The target was a PucR family transcriptional regulator from Actinomycetes, possibly a single domain of it.

Target sequence: MIDTSALHSAGTGPPVPAESSVEVDRIRRRFTELSVRAAEEAAGLVRRLLDELAEQLAQPSVPDLGAAVIPDQLAVLVFDIYAAGGGSDLTERLTALRRSLP

Starting nanobody, numbered sequentially along the chain: QVQLVESGGGSAQPGGSLRLSCAVSGSGFDIIALGWFRQAPGKQRELVARIYSAGGAKNYADSVKGRFTISRDNGWNTVYLQSNSLKPEDSAVYYCNVFIEGRSDGSLVQYWGQGTQVTVSS

Here is the predicted structure of the unmutated complex.
């Protein structure tokens, strides 16, 4: 279980490292470029990572509301991982995911 | 800049109810997700409930499903946690958590409240 106690007081949480942030932005941008069918396929691929991150965070699976919300859900969980002090190979996983998208 | 104002914490008897609220103020952003985490002494902070702006989907920790309800007011950027059937194990500091996107630059930022204590007598 990732220790989420690293966050303490009011204010902004810890930043996401630049390399992970870039990959999240690239994935979010890719979804805006895809056809509806391609976005549904991409959503399935991203959901695999979402499920892994949720399990790592000891959180319930993220709700499935279709491809349009997937990029926001990914961004949220990536931030949660870094806020919990995790993320040691998250950039590599994000890069692999991005490269697998249609 | 973004500010969070939490309220509604306090003491309850087992089986009682409390309603937590968190008002998000500021401009120039869209809210992506709003939620609540909690942390009891000696325990790790855990997600209690989260609502996503797109689609309105709600996610709850298994330990609170059926007892807690997260909701958001239209247009006021306030999230609520209606906490019913309270148990002593619900005692914790509850933290509002907000995820935003800046409209001008697309930047993503996560904000945390100061925390509000909920105490359910044993």
């Amino acid at each position: 279980m990732i220790d989420t106690s690293a966050l303490h007081s009011a204010g902004t949480g810890p930043p996401v490292p630049a390399e992970s942030s870039v990959e999240v932005d690239r994935i979010r941008r890719r979804f805006t470029e895809l056809s509806v069918r391609a976005a549904e396929e991409a959503a399935g691929l991203v959901r695999r990572l979402l499920d892994e991150l949720a399990e790592q965070l000891a959180q319930p699976s993220v709700p499935d509301l279709g491809a349009a919300v997937i990029p926001d859900q990914l961004a949220v969980l990536v931030f949660d991982i870094y806020a919990a002090g995790g993320g040691s190979d998250l950039t590599e996983r994000l890069t692999a995911l991005r490269r697998s998208l249609p | 800049q973004v500010q969070l104002v939490e309220s509604g914490g306090g003491s309850a008897q087992p089986g009682g109810s409390l309603r937590l609220s968190c008002a998000v103020s500021g401009s120039g952003f869209d809210i992506i997700a709003l939620g609540w985490f909690r942390q009891a002494p000696g325990k790790q902070r855990e997600l209690v409930a989260r609502i996503y702006s797109a689609g309105g989907a709600k996610n709850y920790a298994d330990s609170v499903k059926g007892r807690f309800t997260i909701s958001r007011d239209n247009g006021w950027n306030t999230v609520y946690l209606q906490s019913n059937s309270l148990k002593p194990e619900d005692s914790a500091v509850y933290y509002c958590n907000v995820f935003i996107e800046g409209r001008s630059d697309g930047s993503l930022v996560q904000y945390w409240g100061q925390g509000t204590q909920v105490t359910v007598s044993s």

All structures and binding outcomes here are computed predictions, and none comes from an assay.

## Trial 1

I32Y/L108D/Y111W altered three binder contacts: I32 in CDR1 lay against target D72, while in CDR3, L108 met target R28 and F79, and Y111 met target T12. Introduced into the starting design, the mutations produced a large predicted loss in binding. No reliable pose emerged. Enlarging two side chains while charging a hydrophobic one may have spoiled the fit.

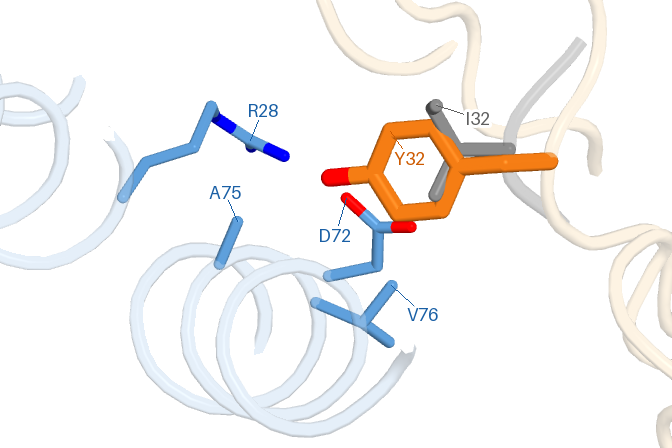
I32Y near target R28, D72 and V76, with the old side chain gray, the new one orange and target residues blue. Here and below, any dashes link polar atoms that lie close in one sampled model; the discussion ignores those that don't recur across predictions.

## Trial 2

Next came I32Y/V109I/Q110N. Besides I32 on target D72, this involved V109, resting on target T12, and Q110, which touched target F79 and made a backbone hydrogen bond with target G13. The set was predicted to hurt binding badly, and its placement was uncertain. Sharing I32Y with the previous trial made the bulky tyrosine a suspect, though it was never tested alone.

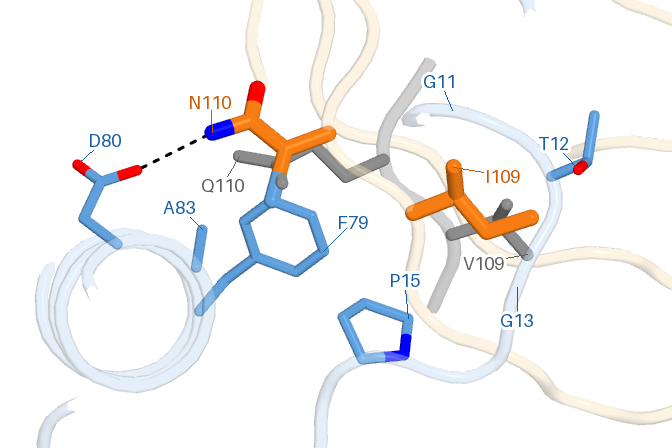
Q110N and V109I near target T12, G13 and F79.

## Trial 3

I32L/R50S/Y52K extended into CDR2, where R50 touched target V76 and formed a salt bridge with target D80, and Y52 covered target P63, Q73 and V76. I32 still met target D72. In predicted binding, this was a long step backward from the starting design. No dependable complex was found, perhaps because an ion pair and a broad aromatic contact were removed together.

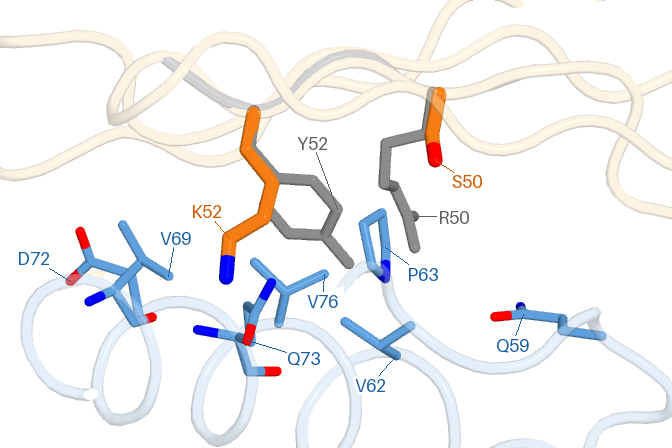
Y52K and R50S, laid onto the earlier pose, near target P63, Q73 and V76.

## Trial 4

Before S53R/A54S/Q110K, binder S53 had no lasting contact, A54 touched target V69, and Q110 met target G13 and F79. Compared with the starting design, the mutations gave tighter predicted binding, and this became the best design so far.

The binder shifted. R53 formed a salt bridge with target D72, despite lying near the positive target R28. S54 kept the V69 contact and hydrogen-bonded to D72, while K110 stayed on F79 and paired with target D80. Supplying partners for two acidic residues probably helped, although the individual contributions could not be separated.

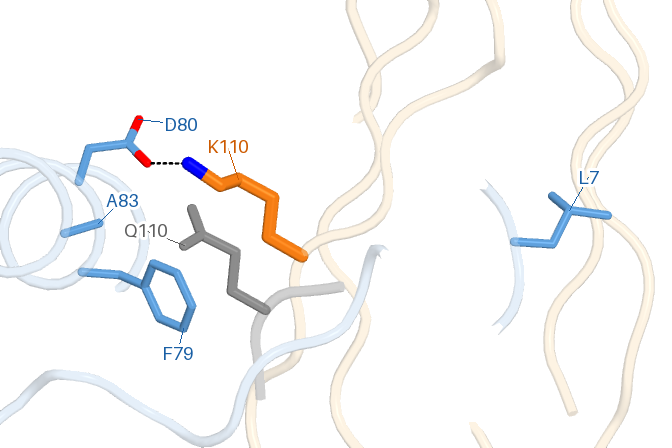
Q110K near target F79, D80 and A83.

## Trial 5

Y52K/R53K/L108F acted on the new pose, where Y52 spanned target V69, D72, Q73 and V76, R53 paired with target D72, and L108 lay on target A75 and F79. With these mutations, the binder was expected to bind far less tightly. It had no credible pose. Lysine could preserve the charge at 53, but at 52 it was probably a poor substitute for a flat ring.

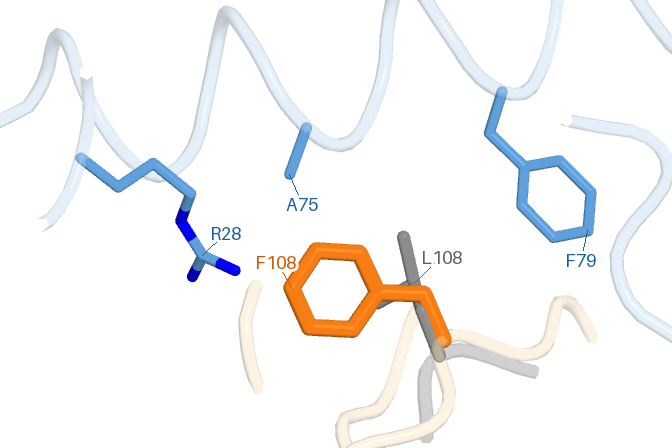
L108F, laid onto the earlier pose, near target R28, A75 and F79.

## Trial 6

Y52E/L108D/Y111L replaced the same Y52 and L108, along with Y111, which now had no regular partner. Introduced into the best design so far, it caused a steep fall in predicted binding and left the pose unresolved. A carboxylate at 52 would face target D72, and one at 108 would face nonpolar target A75 and F79, both plausibly costly.

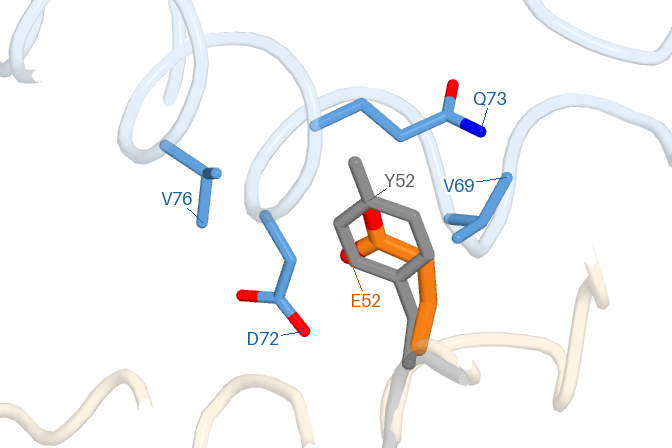
Y52E, laid onto the earlier pose, near target V69, D72, Q73 and V76.

## Trial 7

Consider Y52F/N59R/F99L. Binder Y52 lay along the target helix from V69 to V76, N59 touched target P63, and F99 in CDR3 covered target V76 and F79. The combination was predicted to harm binding severely. Without a trustworthy pose, the cause was unclear: the missing tyrosine hydroxyl, the long arginine and the smaller leucine were all candidates.

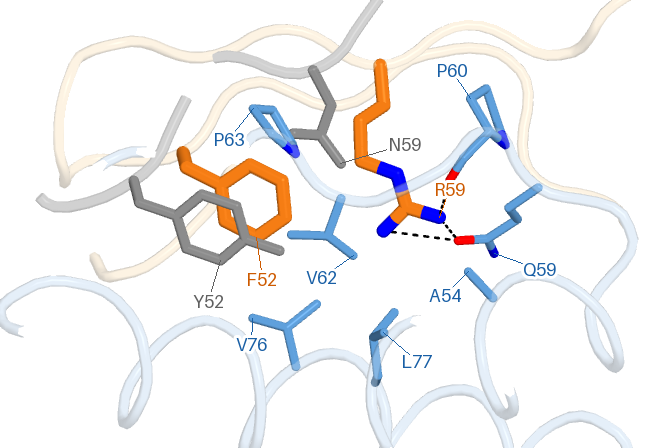
Y52F and N59R near target P60, P63 and V76.

## Trial 8

In I32L/S54T/L108K, the outgoing I32 touched target V76, S54 met target V69 and D72, and L108 met target A75 and F79. For predicted binding, this was a step back from the best design so far.

In a shifted pose, T54 kept the D72 hydrogen bond and added target A68, but L32 only grazed target R28 and D72. K108 paired with target D25 and left F79, while binder E101 lost its salt bridge to R28. The new ion pair apparently did not repay those losses.

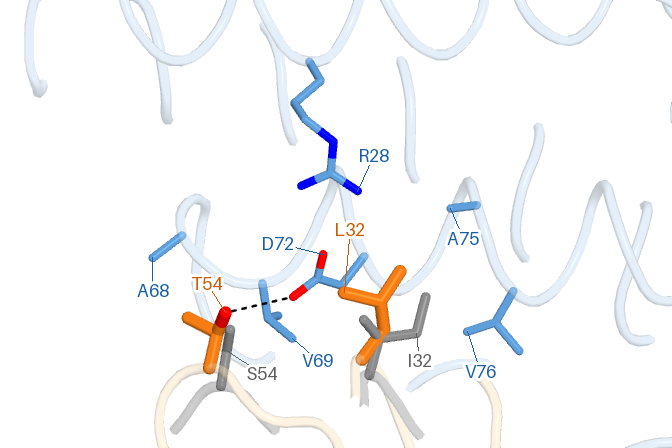
S54T and I32L near target R28, V69, D72 and V76.

## Trial 9

Y52Q/F99R exchanged two aromatic residues, Y52 on target V69, D72, Q73 and V76, and F99 on target V76 and F79. Compared with the best design so far, it gave much looser predicted binding, with no settled pose. Polar side chains probably covered the helix's hydrophobic face poorly, even with target aspartates nearby to attract arginine.

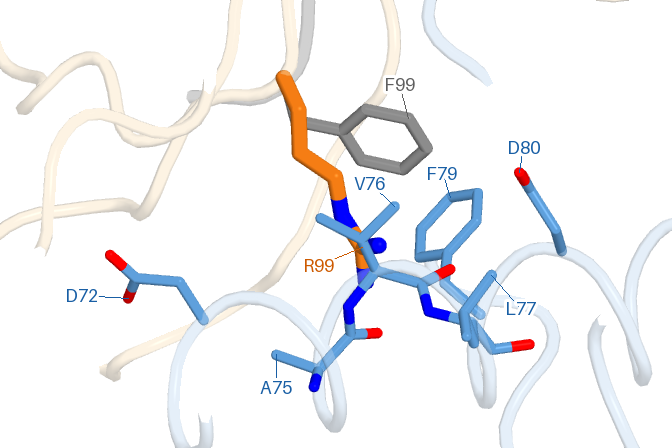
F99R, laid onto the earlier pose, near target V76, F79 and D80.

## Trial 10

R50N/F99A/K110Q concerned one patch. Binder R50 and K110 both paired with target D80, R50 also met target Q59 and V76, and F99 and K110 touched target F79. With these mutations, the binder was expected to hold far more weakly. No convincing pose remained, plausibly because both partners of D80 vanished along with most of the bulk at 99.

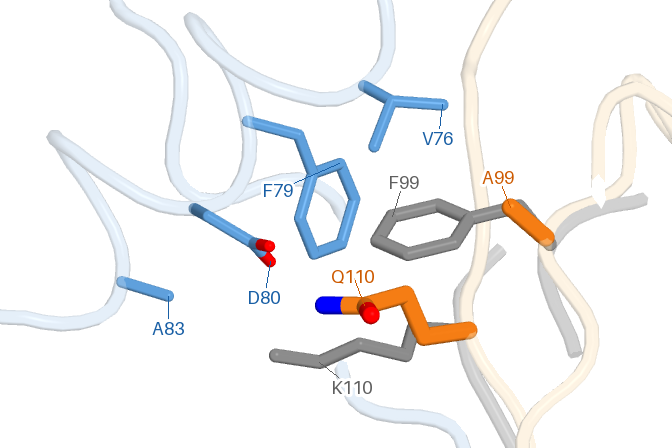
K110Q and F99A, laid onto the earlier pose, near target V76, F79 and D80.

## Trial 11

K58T/G106S/S107Q changed peripheral residues: K58 brushed target P63 and L65, and G106 and S107 in CDR3 had no stable contacts. Added to the best design so far, it produced a predicted gain in binding and was carried forward.

The pose moved, with Q107 reaching target P14 and binder S54 gaining target A68. T58 remained marginal and S106 had no partner. These modest changes did not fully explain the gain, though replacing glycine may have steadied the loop.

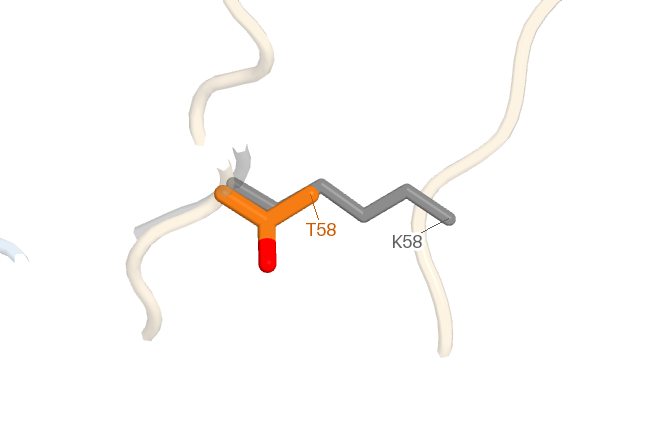
K58T, with no target residue close enough to be drawn.

## Trial 12

Now take Y52M/N59D/Y111T. Y52 still spanned target V69 to V76, whereas N59 skimmed target P60 to P63 and Y111 skimmed target L7 and H8. The set was predicted to hurt binding greatly.

The binder repositioned, and M52 kept target V69, D72 and Q73 but missed V76. D59 and T111 made no lasting contacts. Binder I32 also left V76, and R50 lost target D80. Methionine perhaps lacked the breadth to hold this arrangement.

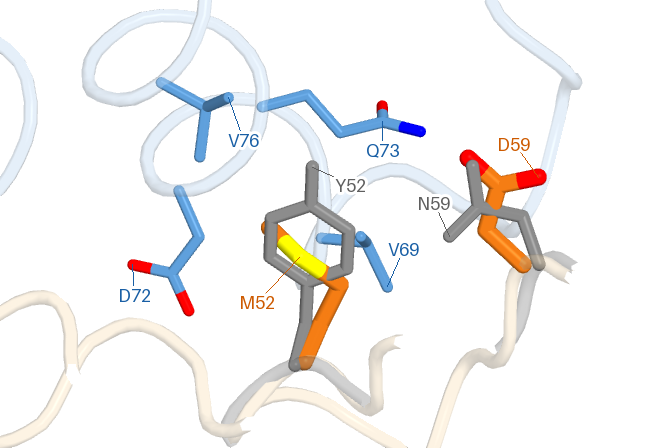
Y52M and N59D, with the old binder laid onto the new pose, near target V69, D72, Q73 and V76.

## Trial 13

Ahead of A33M/Q107V/V109Y, binder A33 lightly touched target V76, Q107 rested on target P14, and V109 had no consistent partner. Predicted binding fell below that of the best design so far. M33 pressed against V76, V107 retained P14, and Y109 grazed target T12, but binder L47 lost target Q59 and R50 lost target D80. The larger residue at 33 may have disturbed its neighbors.

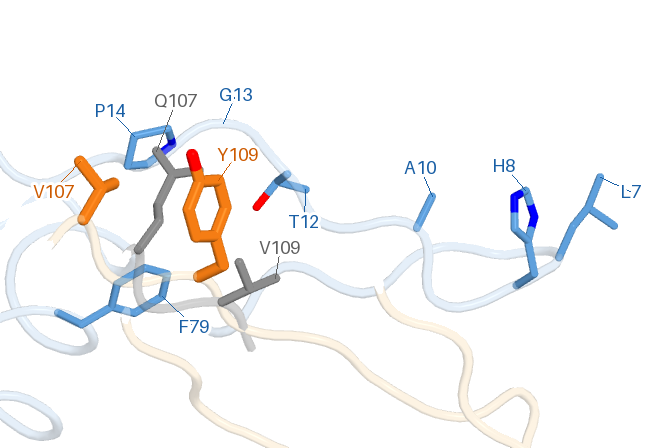
V109Y and Q107V near target T12, P14 and F79.

## Trial 14

I32M/Y52E/N59D replaced I32 and Y52, which both touched target V76, and N59, at the edge of the target's P60 to P63 loop. Against the best design so far, it gave far looser predicted binding and no reliable pose. As in trial 6, repulsion between E52 and target D72 was plausible, although neutral replacements for Y52 had also accompanied large losses.

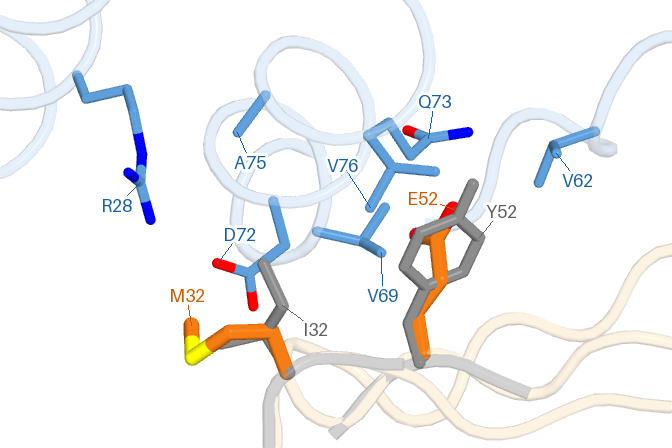
Y52E and I32M, laid onto the earlier pose, near target V69, D72 and V76.

## Trial 15

R53G/F99L/V109Y involved R53, paired with target D72 but close to target R28, F99 on target V76 and F79, and the uninvolved V109. With these mutations, the binder was expected to bind more tightly, making it the best design so far.

In the shifted pose, L99 touched target A75 as well as V76 and F79, while G53 and Y109 made only glancing contacts. Binder I32 moved onto target R28 and A75, and Y52 gained target L65. Removing arginine may have relieved repulsion and let the binder resettle, even at the cost of the R53–D72 and R50–D80 salt bridges. F99L and V109Y had each appeared in losing combinations, so those losses need not have been theirs.

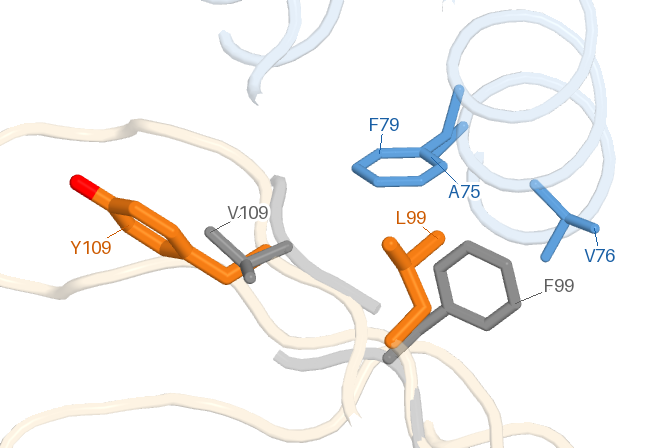
F99L and V109Y, with the old binder laid onto the new pose, near target A75, V76 and F79.

## Trial 16

L99W/E101H/L108Q altered CDR3. L99 covered target A75, V76 and F79, E101 paired with target R28 while lying against the like-charged target D25, and L108 touched target V16. Introduced into the best design so far, it produced a large predicted loss in binding.

W99 missed A75, and H101 and Q108 barely reached the target. Binder I32, S106 and Q107 lost target R28, D25 and A18, respectively. Tryptophan's bulk and glutamine's polarity may together have loosened the loop's fit.

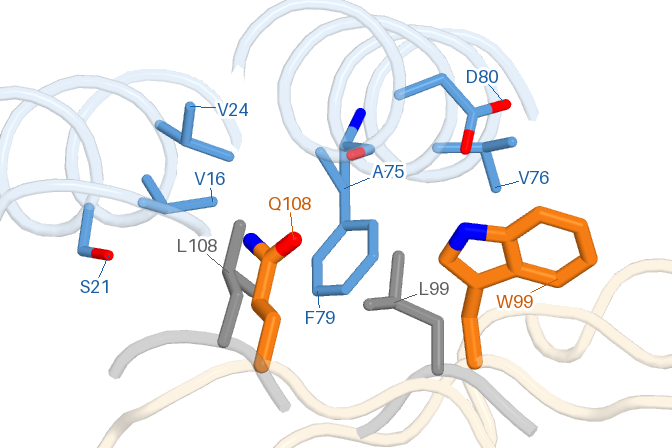
L108Q and L99W near target V16, A75, V76 and F79.

## Trial 17

Next was G55L/E101M. G55 in CDR2 had no steady partner, and E101 still sat between target D25 and R28. The pair was predicted to help binding and was kept.

L55 settled onto target A68 and V69, and M101 lay against D25 and R28. Binder D30 took over the salt bridge to R28, S54 hydrogen-bonded to the A68 backbone, and the S106 backbone bonded to target S21. Methionine probably removed repulsion while keeping the packing that histidine had lacked, but leucine's added hydrophobic contact could equally explain the gain.

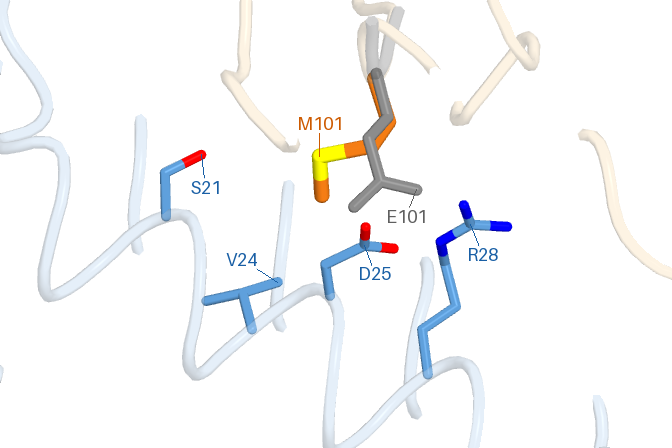
E101M near target S21, D25 and R28.

## Trial 18

Y109W/Y111N replaced Y109, which grazed target F79, and Y111, which rested on target A10 and G11. In predicted binding, it was about level with the best design so far and was not kept. W109 gained target G13 and P14 while N111 lost contact, so the two changes may have cancelled.

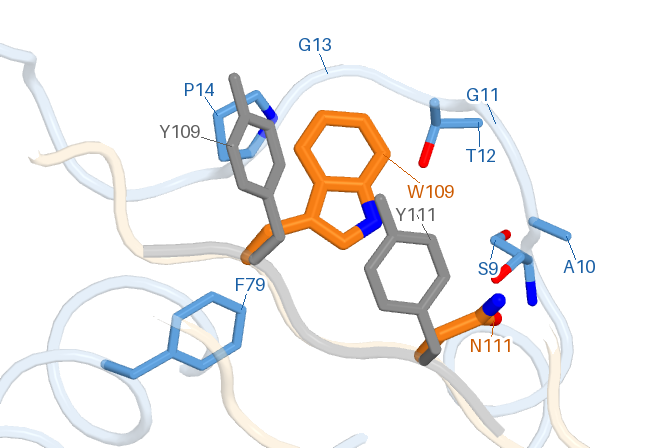
Y109W and Y111N near target A10, G11, G13 and P14.

## What the predictions favor

The best design overall came from trial 17. It had a confidently modelled interface and far better predicted binding than the start.

Final sequence: QVQLVESGGGSAQPGGSLRLSCAVSGSGFDIIALGWFRQAPGKQRELVARIYGSLGATNYADSVKGRFTISRDNGWNTVYLQSNSLKPEDSAVYYCNVLIMGRSDSQLYKYWGQGTQVTVSS

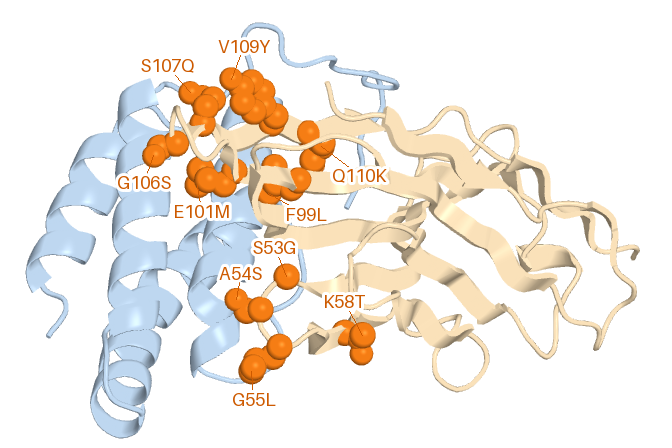
The final complex, with the target pale blue, the binder pale orange and side chains that differ from the start as orange spheres.

The predictions favored hydrophobic coverage of the target surface from L65 to F79. Binder Y52 lay across L65, V69, D72 and Q73, L55 covered A68 and V69, and L99 covered A75, V76 and F79. Binder I32 met target R28 and D72, and L108 met target V16 and A75. Every variant replacing Y52, I32 or L108 was predicted to bind worse, although none changed these alone.

Around that core, the favored design used small hydroxyl side chains at binder 54 and 106 for target D72 and D25, lysine at 110 for target D80, and aspartate at 30 for target R28. Neutral methionine suited binder 101, between the opposite charges of D25 and R28.

The predictions argued against charged or polar side chains at binder 52, 99 and 108, against very small or very bulky ones at 99, and against leaving target D80 without a positive partner. They also favored weighing each salt bridge against any like charge beside it, since two predicted gains came with such a bridge removed.